# A nanobody against a DUF6265 family protein

The target was a DUF6265 family protein from Alphaproteobacteria, possibly a single domain of it. All structures and outcomes here were computed, and none was measured in an assay.

Target sequence: MPRPRLLAYAAIAFLACPSAHAGDFDWLTGHWRSEQGSKVSEEMWTNGEGGVYFAVNRSLKDGKTGNFEFIRITTGPDAAYIAQPGGGTPVAFPLVEHSASSAVFLKPDHDYPQKISYVRDGNRLTATISKADGADATSWAWTLVEE

Starting nanobody: QVQLVESGGGLVQAGGSLRLSCAASGNIKHVYARGWYRQTPGSQRELVATIWIDRYTGAGNTNYVDSVKGRFTISGDNAKNTVYLQMSSLKPEDTAVYYCNLDGMTFVEANAYDYWGQGTQVTVSS

The nanobody, numbered sequentially rather than by an antibody scheme, sat mostly against the target's strands. CDR1 lay near target D136 and W140, CDR2 reached from target S59 to P85, and CDR3 contacted target K39, K61 and A141. Each mutant was made from, and compared with, the best design so far, called the reference.

## 1. W52L

In CDR2, W52 rested against target S59, K61, G66 and N67. The leucine mutant ranked far worse and had no reliable pose. Leucine probably could not cover the surface spanned by the broad indole.

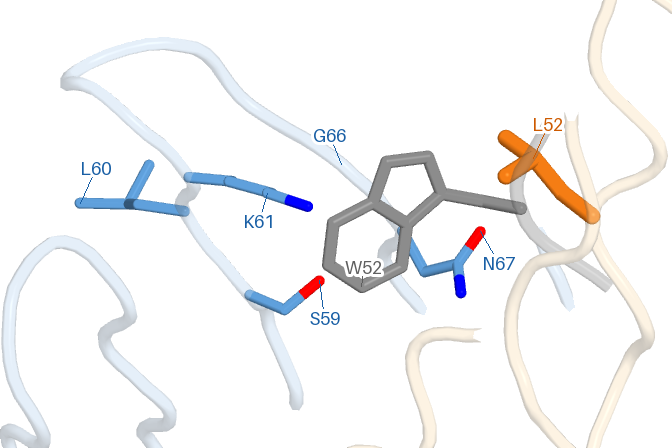
W52L beside target S59, K61, G66 and N67, with the old side chain gray, the new one orange and the target blue. Each close-up shows one of several predicted models, with close polar atoms joined by dashes; a bond that most other predictions lack is treated as absent in the text.

## 2. D54N

D54, also in CDR2, touched target P85 and lay close to the acidic target E69. This mutant scored above the start and became the reference. Asparagine kept the P85 contact, and the likely benefit was removing charge repulsion without changing size. Elsewhere, binder N111 gained a hydrogen bond to target Q36.

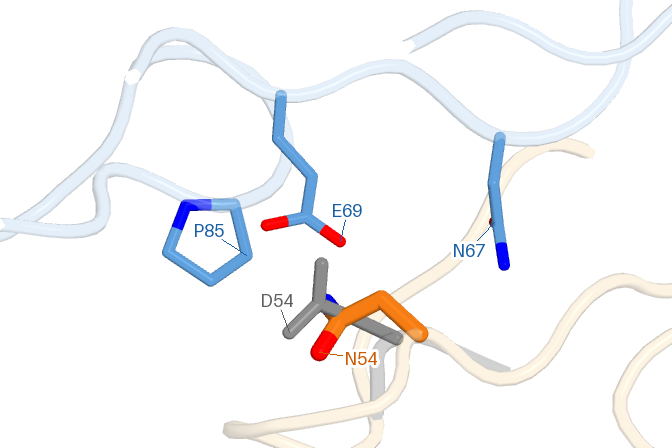
D54N with target N67, E69 and P85.

## 3. E109D

E109 in CDR3 had no persistent contact with the target. Shortening it gave a far worse ranking. Aspartate made no lasting contact either, so the interface did not explain the result.

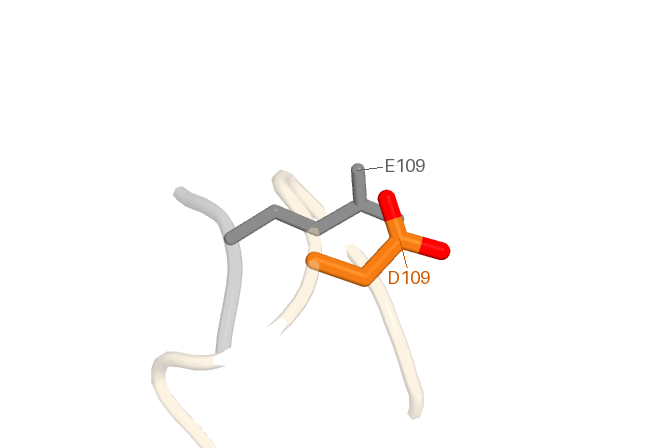
E109D, with no target residue near enough to draw.

## 4. Y32M and R55Q

Y32 in CDR1 leaned on target W140. R55 in CDR2 formed a salt bridge with target E69, hydrogen-bonded to N57 and touched I129 and W140. The double mutant ranked better, and both changes were carried forward. M32 reached target N67 as well as W140, while Q55 kept only I129. Flexible methionine may have fitted better, but this mutant alone could not separate the changes.

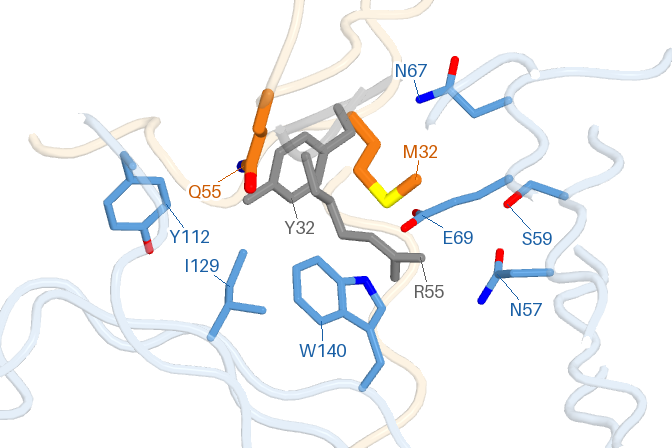
Y32M and R55Q among target N57, N67, E69, I129 and W140.

## 5. D103E and F107Q

In CDR3, D103 formed salt bridges with target K39 and K61, while F107 lay across target S34 to Q36 and K39 to S41. Together the changes scored far below the reference, and no convincing pose emerged. A displaced carboxylate, the missing ring or both could have been responsible.

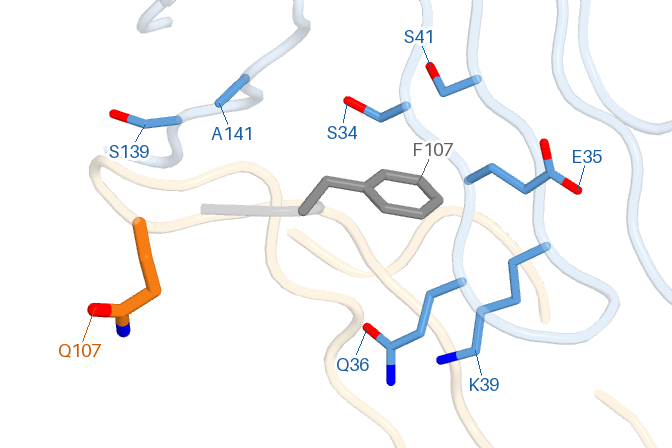
F107Q overlaid on the reference pose, near target S34, Q36, K39 and S41.

## 6. Q55R

Q55 touched only target I129. Restoring arginine ranked better and gave a new reference. R55 formed salt bridges with target E43 and E69 and lay against W140, apparently suiting this acidic patch. Binder Y56 also gained a hydrogen bond to E69. Since this design differed from mutant 2 only by Y32M, methionine could now be credited with the earlier gain.

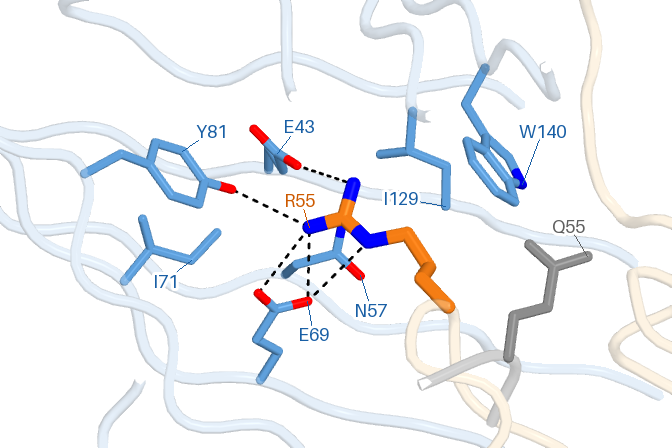
Q55R near target E43, E69 and W140, with the old binder overlaid on the new pose.

## 7. D103L

D103 was still paired with target K39 and K61. With leucine there, the design ranked far worse and could not be placed confidently. The likely cause was leaving those lysines facing a nonpolar side chain instead of a countercharge.

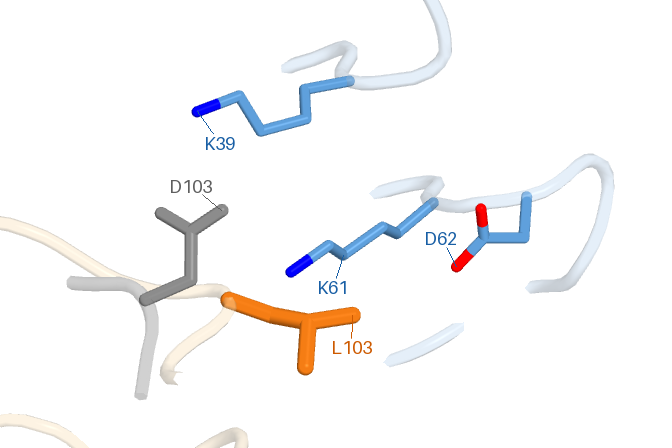
D103L overlaid on the reference pose, beside target K39, K61 and D62.

## 8. T106I

T106 in CDR3 touched target W140 and made a backbone-to-backbone hydrogen bond with A141. The mutant scored far below the reference. I106 only grazed target T138 and S139, the A141 bond disappeared, and binder V108 lost its contacts with target R124 and S139. The larger side chain seemed to push the loop off the strand.

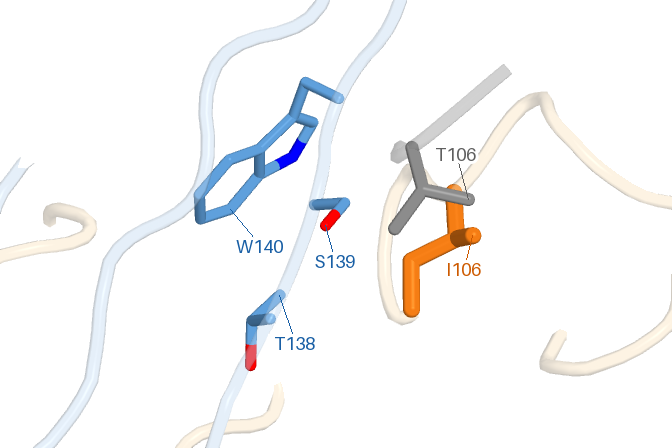
T106I with target T138, S139 and W140.

## 9. M32Y and T106I

M32 contacted target N67 and W140, and T106 contacted W140 and the A141 backbone. This pair ranked far worse. Both new residues touched W140, but the N67 contact and A141 bond were gone, as was binder R55's salt bridge to target E43. Tyrosine did not rescue I106, which again appeared to disturb the backbone pairing.

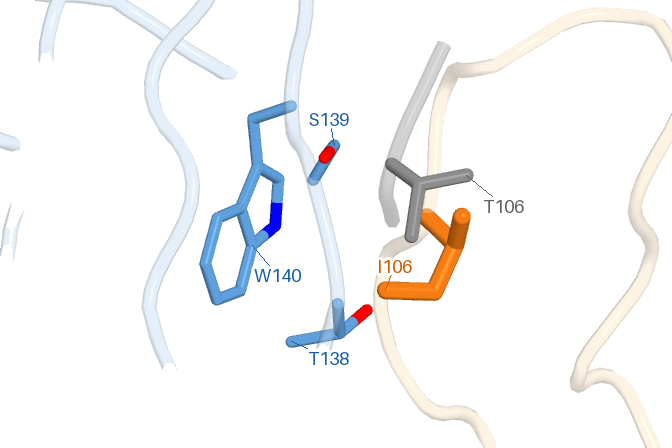
T106I in the double mutant, beside target T138, S139 and W140.

## 10. N54Y

N54 by now only brushed target N67 and P85. Tyrosine scored below it. The ring packed against target N67, E69, P85 and G86, but binder Y56 exchanged its hydrogen bond to target E69 for one to Y81. Despite the added contact, the bulk may have crowded the neighboring residues.

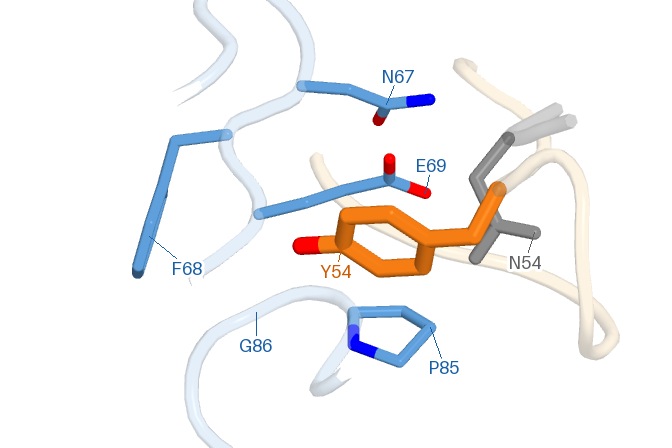
Y54, replacing N54, among target N67, E69, P85 and G86.

## 11. K29R and R55L

K29 in CDR1 formed a salt bridge with target D136, as R55 did with E43 and E69. The combination ranked worse. R29 merely grazed target Y112, and L55 retained only W140. Losing the charge pairs was a plausible cause, though neither change could be singled out.

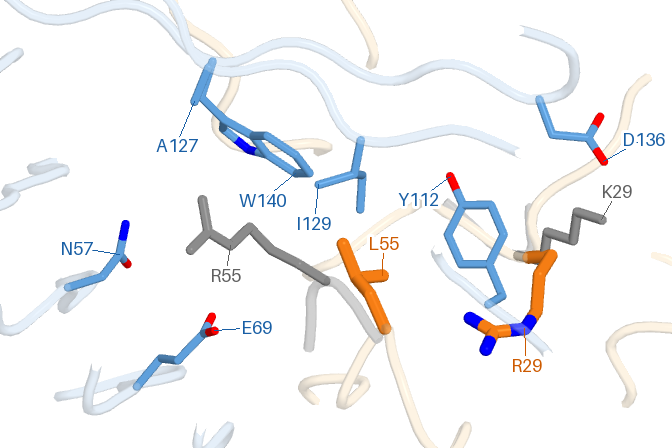
K29R and R55L with target E69, Y112, D136 and W140.

## 12. Y56T and N111G

Y56 in CDR2 hydrogen-bonded to target E69 and nestled against A83, P85, F93 and P113. N111 in CDR3 hydrogen-bonded to target Q36. The mutant scored below the reference. T56 kept the E69 bond but no longer reached P85 or F93, and G111 scarcely met Q36. An underfilled hydrophobic patch was a likely contributor, although glycine might also have loosened CDR3.

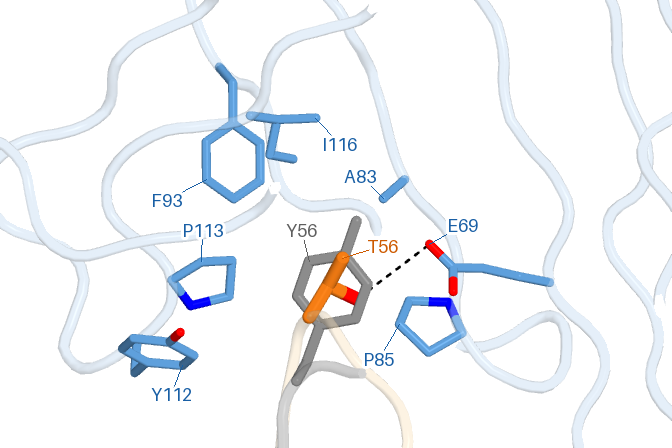
Y56T facing target E69, A83, P85, F93 and P113.

## 13. R55K

R55 bridged target E43 and E69 and rested on W140. Lysine ranked worse. It held E69 and touched I129 and W140, but missed E43. Charge alone seemed insufficient, perhaps because arginine's longer, wider end could span both glutamates.

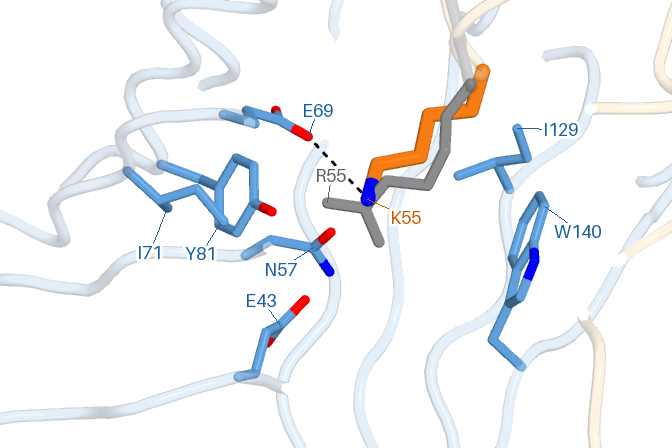
R55K with target E43, E69, I129 and W140.

## 14. N111L

N111's contact was its hydrogen bond to target Q36. The leucine mutant scored about level with the reference, which was retained. L111 settled against target S139 instead, suggesting that the Q36 bond was dispensable or that the new packing offset its loss.

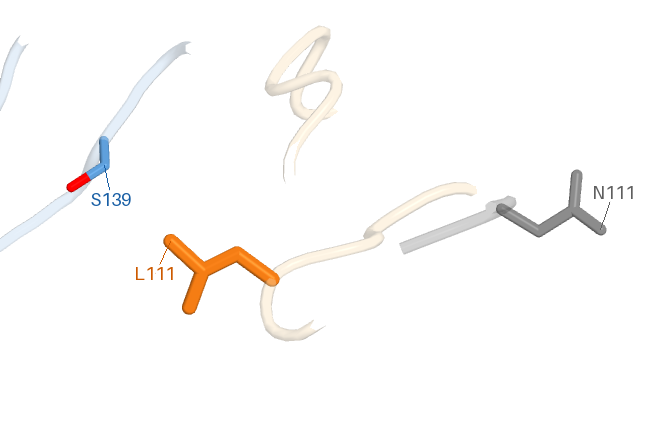
N111L beside target S139, with the old binder overlaid on the new pose.

## 15. K29R

K29 was paired with target D136. On its own, the change to arginine ranked far worse. R29 lay against target Y112 without that salt bridge, and binder H30 moved from Y112 to T138. Lysine probably fitted the local geometry better, though the contacts did not explain why the drop exceeded that of mutant 11.

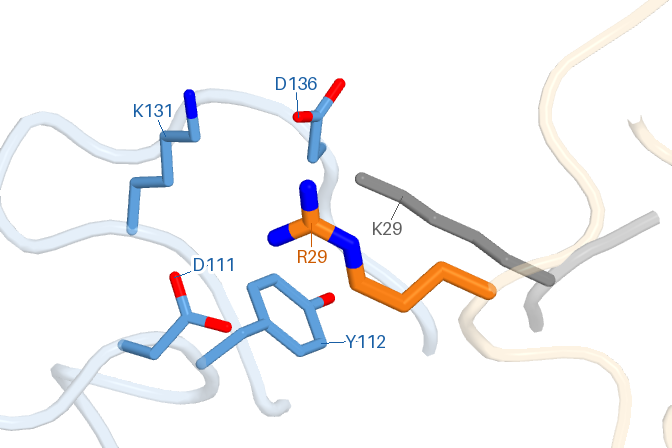
K29R near target D111, Y112, K131 and D136.

## What this target wants

Mutant 6, carrying Y32M and D54N, was the best design. It ranked far better than the start and had a confidently predicted interface.

Final sequence: QVQLVESGGGLVQAGGSLRLSCAASGNIKHVMARGWYRQTPGSQRELVATIWINRYTGAGNTNYVDSVKGRFTISGDNAKNTVYLQMSSLKPEDTAVYYCNLDGMTFVEANAYDYWGQGTQVTVSS

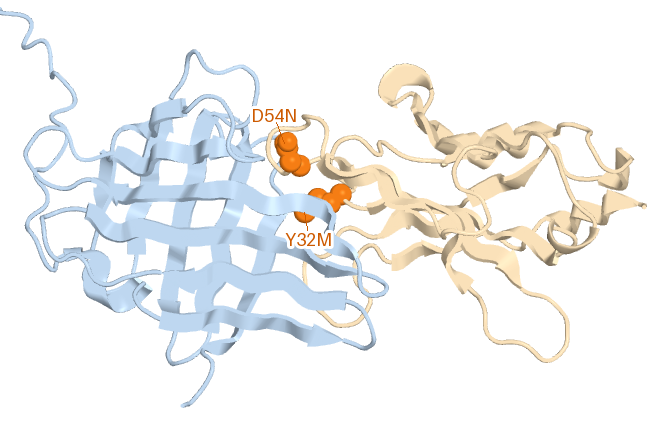
The final complex, with the target pale blue, the binder pale orange and side chains differing from the start as orange spheres.

The predictions favored precisely matched charges: binder K29 at target D136, R55 between target E43 and E69, and D103 between target K39 and K61. They also favored a broad aromatic at binder position 52, methionine at 32 against target N67 and W140, a small neutral residue at 54, and threonine at 106, which preserved backbone pairing with target A141. Binder Y56 and F107 packed extensively and looked worth keeping, though neither was changed alone. Position 111 tolerated leucine.

The predictions argued against an acid at 54 beside target E69, extra bulk at 54 or 106, and a nonpolar residue at 103. Even swaps that preserved charge fared poorly at 29, 55 and 109, although 109 had no steady target contact.